The target was S-adenosylmethionine decarboxylase proenzyme.

Target sequence: MTNALGRHVLLEFYGCPPETLTSTDYVEDVLVGAARVSNAHIVNHLFHQFLPYGVSGVVVIEESHYTIHTWPEHGYAAIDLFTCSDDVDVEVAIQYLKDHFKPSKIEKVEVDRGVNFKLEAV

Starting nanobody, numbered sequentially along the chain: QVQLQESGGGLVQAGGSLRLSCAASERLDDIFRMGWFRQGPGKEREFAAAIRLWVGKIYYADSVKGRFTISRDNDKNTVYLQMNSLKPDDTAVYYCAAKKVPTLPSPRSEEGYDYWGQGTQVTVSS

Predicted starting complex, target first:
């Protein structure tokens, strides 16, 4: 992570049981739990239920933020884990999310953020 | 394994107050949810109050809303149930319950909890 301000992990959770993605309280609890077990320090959280269904939410952490948006009708969740600290164990967070949303398939993309923020003269 | 120990039960006159304590064998930070259930004479056990410890959200049964208050003391690993304006109908054995991890069953349902205390008797006289 040379010259990057943060690490942004984008997760695709496929084949989740719809009931794990429908309840705003459950989705909030799982994302908050992922922050806790990964050694992130929670500042605040906000979760919203969409009609007819779907949950969008954010857990603000001192190290940046975790976000989620669910599509229960597709068994799919899009999850963002963003941190500026090496002390946050993102792999523990990912495992916790897997254990509670129970996807049958996961895709992961990692992106360095704040790369090349120093402009070089030509 | 979470072990739960209730205390603070007793006899109280109608209109009085009582505070129940539930001491947990683990840090409250490591417990997802704790709740209070009660079982009156000849009745099924029913929900009274719960707290989702990680996010601080609190739930009350309609029959106790406005009279009962659930709270926590992290330093003592204890959750409290403050019971005000007590009525004879509040007479019951009060049970503390806990769940360590998020669960789909409602905080109002016994299925939402894995660990239970032995209970403490509250008797409200007329």
């Amino acid at each position: 992570m040379t010259n990057a301000l943060g690490r942004h992990v984008l997760l695709e959770f496929y084949g989740c049981p719809p009931e794990t993605l429908t309840s705003t309280d459950y989705v909030e609890d799982v994302l908050v739990g992922a922050a806790r077990v990964s050694n992130a320090h929670i500042v605040n959280h906000l979760f919203h239920q969409f009609l007819p269904y779907g949950v969008s939410g954010v857990v603000v952490i001192e190290e940046s933020h975790y976000t989620i948006h669910t599509w229960p009708e597709h068994g799919y969740a899009a999850i963002d884990l963003f941190t500026c600290s090496d002390d946050v164990d993102v792999e523990v967070a990912i495992q916790y999310l897997k254990d509670h949303f129970k996807p049958s398939k996961i895709e992961k993309v990692e992106v360095d953020r704040g790369v090349n923020f120093k402009l070089e003269a030509v | 394994q979470v072990q739960l120990q209730e205390s603070g039960g007793g006899l109280v006159q109608a209109g009085g107050s009582l505070r129940l304590s539930c001491a947990a064998s683990e840090r409250l930070d490591d417990i997802f949810r704790m709740g209070w259930f009660r079982q009156g004479p000849g009745k099924e056990r029913e929900f009274a109050a719960a707290i989702r410890l990680w996010v601080g959200k609190i739930y009350y049964a309609d029959s106790v809303k406005g009279r009962f208050t659930i709270s926590r003391d992290n330093d003592k690993n204890t959750v409290y149930l403050q019971m005000n304006s007590l009525k004879p109908d509040d007479t019951a054995v009060y049970y503390c319950a806990a769940k360590k991890v998020p669960t789909l069953p409602s905080p109002r349902s016994e299925e939402g909890y894995d660990y239970w205390g032995q209970g403490t008797q509250v008797t409200v006289s007329s």

All structures and outcomes described here were predicted by computation, and none was measured experimentally.

The first mutant changed R to L at position 108, a CDR3 site with no stable target contact. In effect, the substitution moved predicted binding neither up nor down, and the starting design remained the current lead. L108 did not engage the target either, which probably explained the indifference.

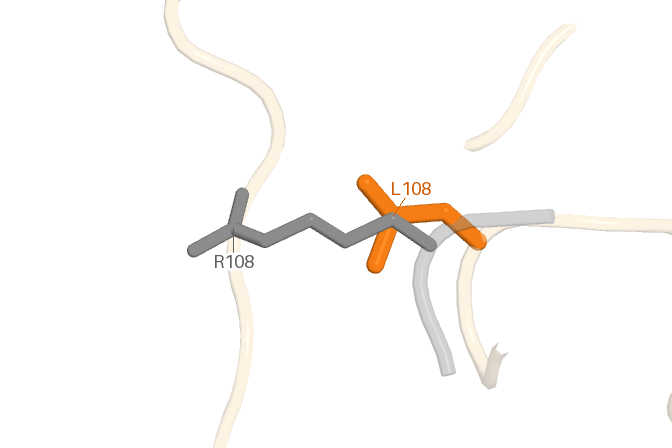
R to L at position 108, with the old side chain gray and the new one orange; target residues, blue in close-ups, were too distant to draw. Dashes in these pictures mark polar contacts in a single prediction; the description keeps to bonds found in a majority of the models.

R to F at position 52 replaced a CDR2 arginine that formed salt bridges with target D25, E28 and D29, and also rested against D25 and hydrogen-bonded to its backbone. In the model, this appeared to leave the nanobody worse at binding. No reliable pose emerged, plausibly because phenylalanine offered the acidic cluster neither charge nor hydrogen bonds.

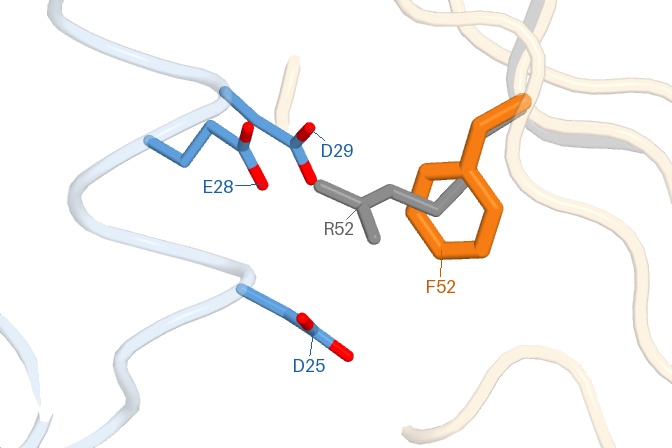
R to F at position 52, overlaid on the earlier pose, with target D25, E28 and D29.

The next mutant combined D to F at position 29 with L to R at position 104. Binder D29, in CDR1, had a backbone hydrogen bond to target R36, while L104, in CDR3, lay against target E19, T20 and Y26. Set against the current lead, this was a weaker predicted binder. Its placement was uncertain, and the two effects could not be separated.

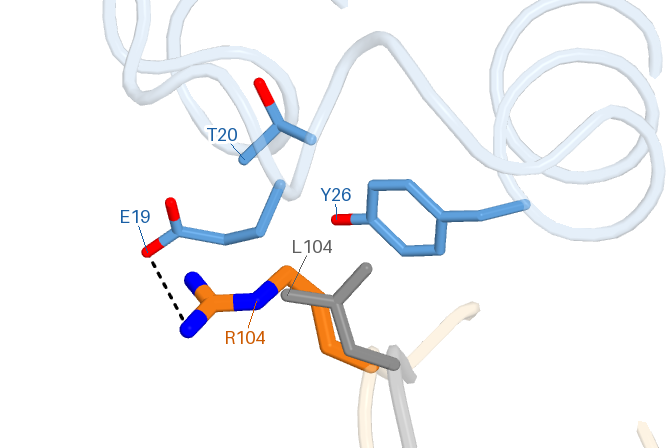
L to R at position 104, with target E19, T20 and Y26.

Y to T at position 59 replaced a CDR2 tyrosine that hydrogen-bonded to target D25. The substitution pushed predicted binding upward, and this mutant became the current lead. T59 made no lasting contact, but binder K57 switched its salt bridge from target D25 to E28. The smaller side chain may have let CDR2 settle more favorably against the acidic cluster.

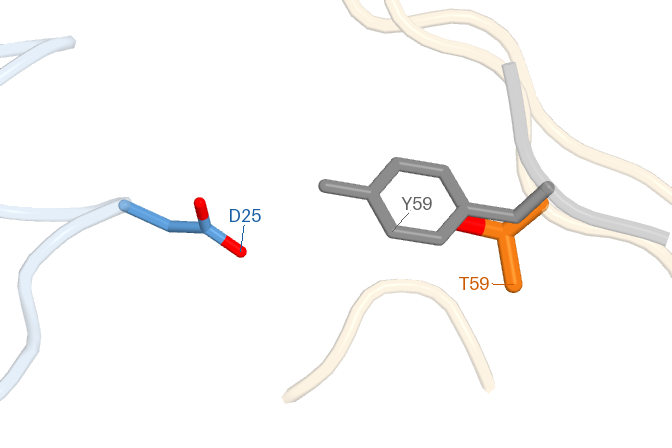
Y to T at position 59, with target D25.

P to Y at position 102 altered a CDR3 proline that rested on target D29. In the model, the nanobody appeared far worse at binding, and no dependable pose was found. The large ring may not have fitted, or the loop may have needed proline's rigidity.

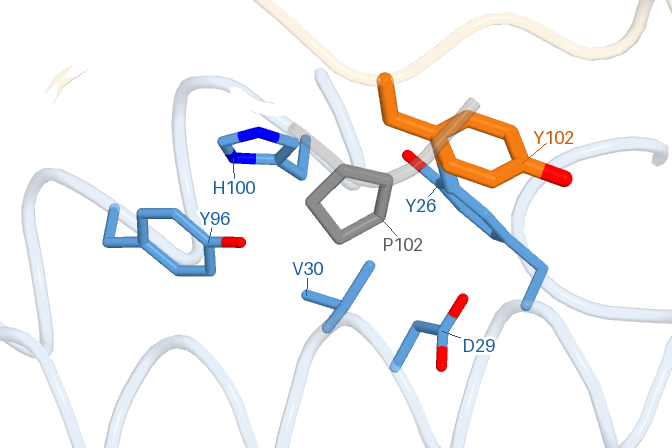
P to Y at position 102, with target Y26, D29, V30, Y96 and H100.

K to S at position 57 was paired with T to Y at position 59. Binder K57 had bridged to target E28, whereas T59 had no regular partner. Relative to the current lead, the mutant was a weaker predicted binder. Y59 regained its hydrogen bond to target D25, and S57 held no contact. The lost salt bridge, the restored tyrosine or both could have been responsible.

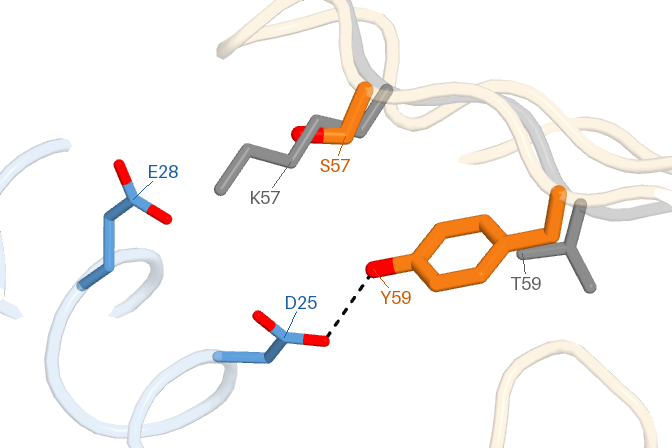
K to S at position 57 and T to Y at position 59, with target D25 and E28.

F to Y at position 32 added a hydroxyl to a CDR1 ring that lay against target D29. Predicted binding essentially stayed put, and the substitution was not kept. Y32 preserved the packing and added a hydrogen bond to the same aspartate, a gain perhaps offset by the cost of shedding water.

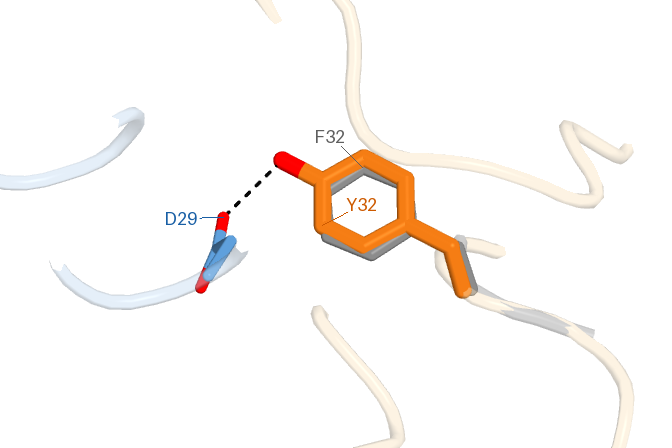
F to Y at position 32, with target D29.

L to V at position 104 shortened the side chain that touched target E19, T20 and Y26. In the model, this appeared to leave the nanobody poorer at binding. V104 reached the same three residues, so no lost partner explained the result, although valine may have fitted them less snugly.

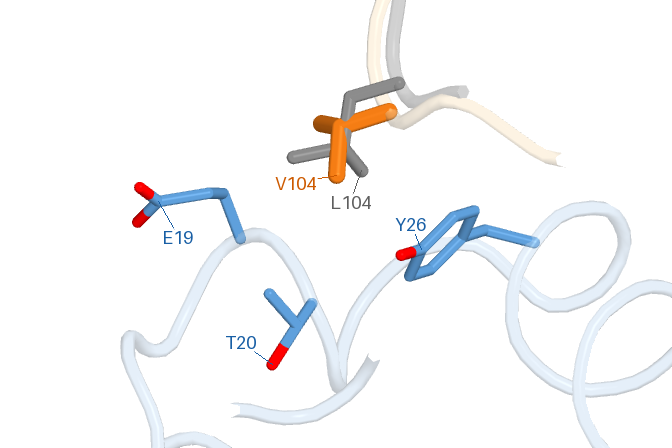
L to V at position 104, with target E19, T20 and Y26.

D to E at position 29 lengthened the binder residue that had a backbone hydrogen bond to target R36. The mutant was predicted to bind about as well as the current lead, which was retained. E29 kept both the charge and the bond, consistent with an interaction insensitive to side-chain length.

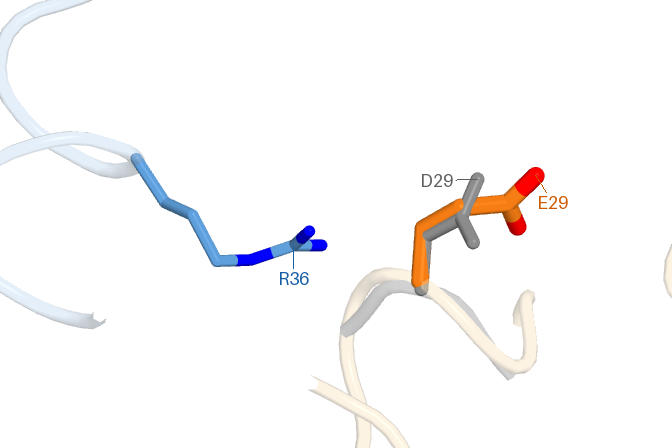
D to E at position 29, with target R36.

V to Q at position 55 changed a CDR2 valine nestled against target E28, V32 and H45. The substitution drove predicted binding sharply downward. The complex could not be modelled with confidence, and a longer, polar side chain probably suited this partly nonpolar patch poorly.

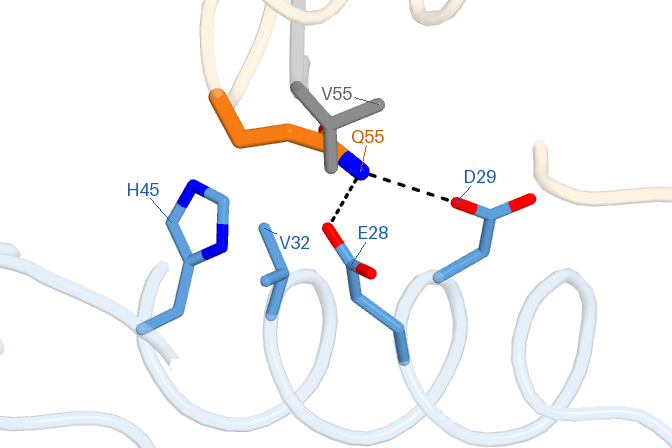
V to Q at position 55, with target E28, D29, V32 and H45.

D to T at position 30 came with K to I at position 57. Binder D30, in CDR1, had no persistent contact, while K57 paired with target E28. In the model, the nanobody appeared much worse at binding, and its pose was unresolved. Isoleucine could not form the salt bridge, a plausible cause that this double substitution did not isolate.

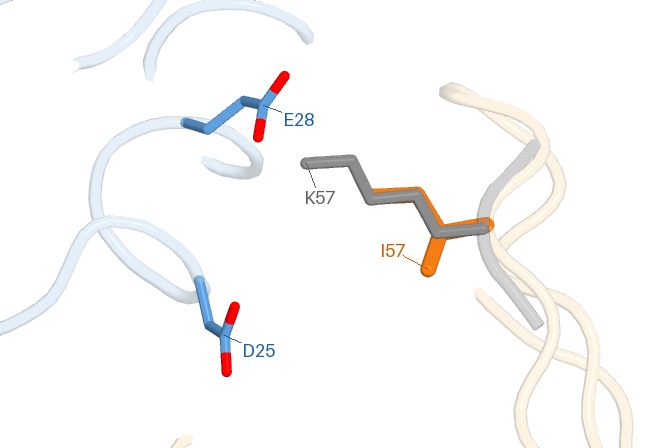
K to I at position 57, with target D25 and E28.

Another mutant joined D to Y at position 30, which lacked a steady partner, with L to T at position 104, which contacted target E19, T20 and Y26. Compared with the current lead, it was a far weaker predicted binder and had no trustworthy pose. A shorter, more polar residue at 104 may have weakened packing, but Y30 could also have contributed.

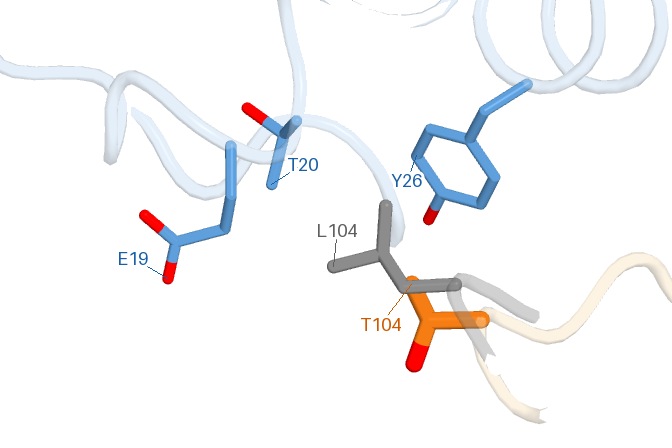
L to T at position 104, with target E19, T20 and Y26.

D to N at position 30 neutralized the same unengaged aspartate. The substitution left predicted binding basically level and was not adopted. N30 only grazed target R36, suggesting that the charge at this peripheral site mattered little.

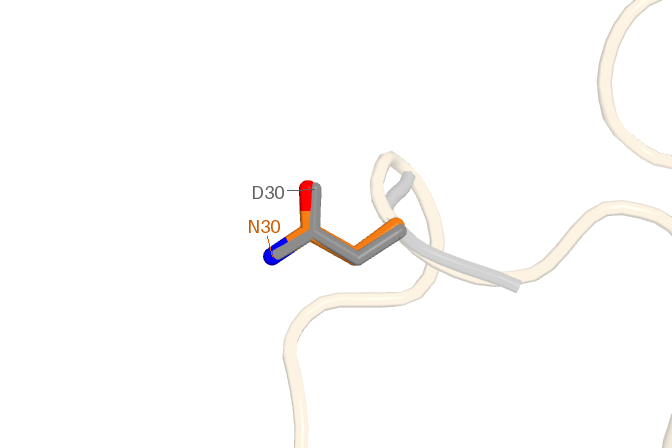
D to N at position 30, with no target residue near enough to draw.

R to H at position 52 was combined with L to Y at position 104. The arginine had bridged target D25, E28 and D29, and the leucine had leaned on target E19, T20 and Y26. Modelled binding appeared far poorer, and the new contacts could not be assigned. Histidine, shorter and mostly uncharged, was unlikely to replace the salt bridges, though tyrosine's bulk may also have interfered.

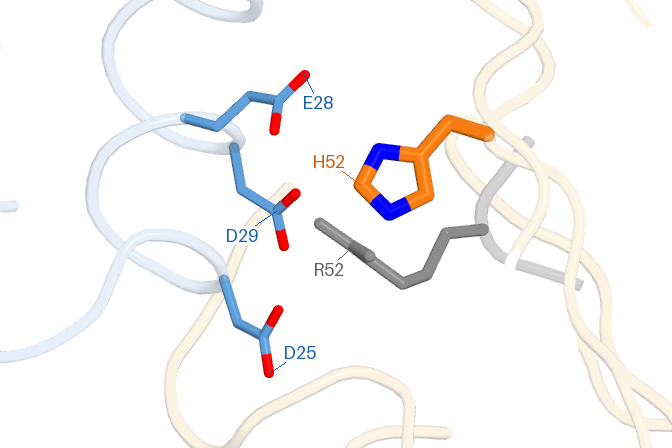
R to H at position 52, with target D25, E28 and D29.

P to K at position 102 and L to K at position 104 replaced the CDR3 residues touching target D29 and target E19, T20 and Y26, respectively. Beside the current lead, this mutant was a much weaker predicted binder, with no credible placement. Positive charge near acidic residues apparently did not make up for the shape of the original pair.

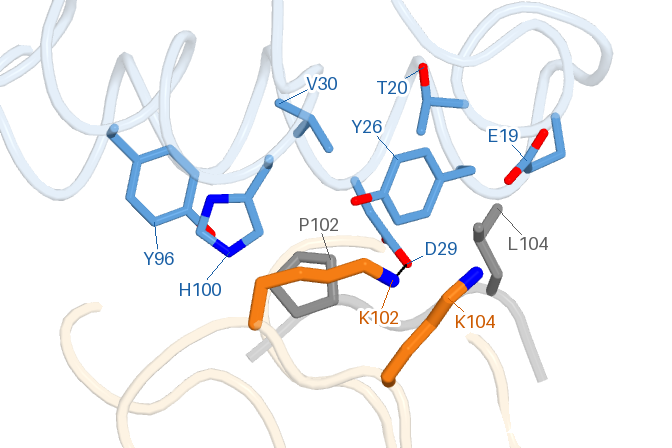
P to K at position 102 and L to K at position 104, with target E19, T20, Y26, D29, V30, Y96 and H100.

V to E at position 55 accompanied L to S at position 104. The valine had sat against target E28, V32 and H45, and the leucine against target E19, T20 and Y26. Together the substitutions sent predicted binding steeply downward and left the pose in doubt. Repulsion between binder E55 and target E28, lost packing at 104, or both may have been the cause.

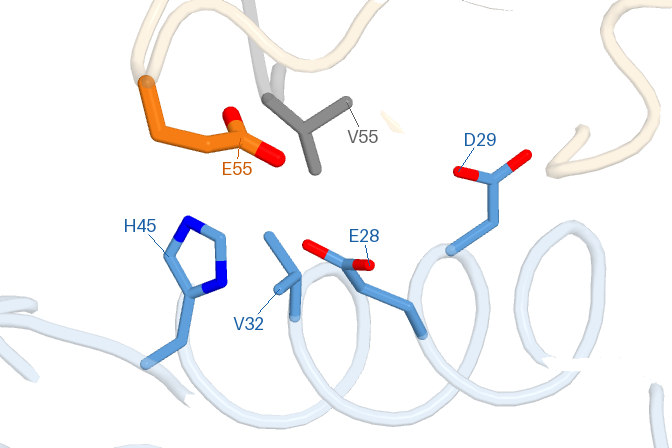
V to E at position 55, with target E28, D29, V32 and H45.

F to V at position 32 was combined with R to L at position 108. The phenylalanine had touched target D29, while the arginine had no stable contact. In the model, the pair appeared to leave the nanobody far better at binding, and it became the current lead. Binder V32 still met target D29, L108 remained unengaged, and P102 gained contact with target V30. The smaller residue at 32 may have let CDR3 seat more closely. L108 alone had been neutral in the starting design, but the valine was never tested alone, so a joint effect remained possible.

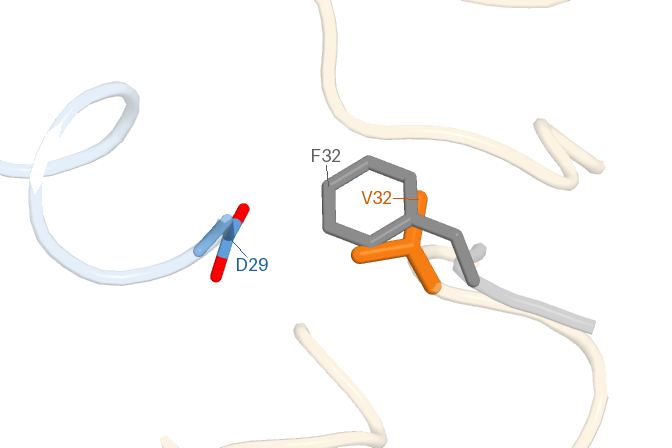
F to V at position 32, with target D29.

This last mutant was the best design overall. It carried F to V at position 32, Y to T at position 59 and R to L at position 108, had a confidently modelled interface, and was predicted to bind far better than the starting nanobody.

Final sequence: QVQLQESGGGLVQAGGSLRLSCAASERLDDIVRMGWFRQGPGKEREFAAAIRLWVGKITYADSVKGRFTISRDNDKNTVYLQMNSLKPDDTAVYYCAAKKVPTLPSPLSEEGYDYWGQGTQVTVSS

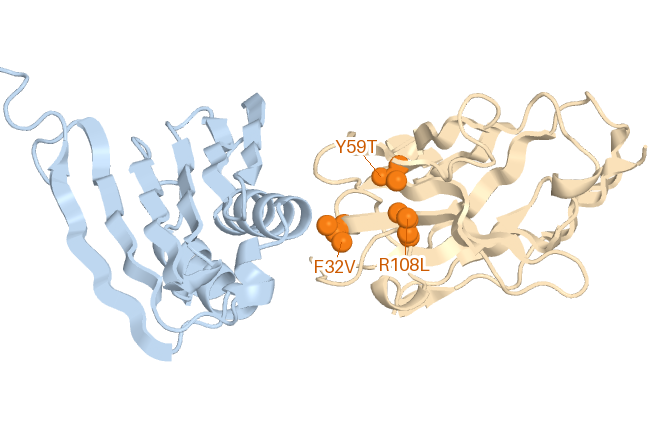
The final complex, with the target pale blue, the binder pale orange and side chains differing from the start as orange spheres.

Overall, the predictions favored a binder that met the acidic helical surface at target D25, E28 and D29 with long, positive side chains at R52 and probably K57, surrounded by closely fitting nonpolar ones. These were compact V55 against target E28, V32 and H45, rigid P102 against target Y26, D29, V30 and H100, and L104 against target E19, T20 and Y26. Binder W54 covered target V32, G33 and R36 but was never varied. Threonine was preferred to tyrosine at 59, as was valine to phenylalanine at 32 when introduced with L108, while conservative substitutions at binder positions 29 and 30 were tolerated. The predictions argued against an aromatic residue at 52, a longer polar one at 55, a bulky ring at 102 and a shorter side chain at 104, and every mutant that gave up K57 or L104 fared worse.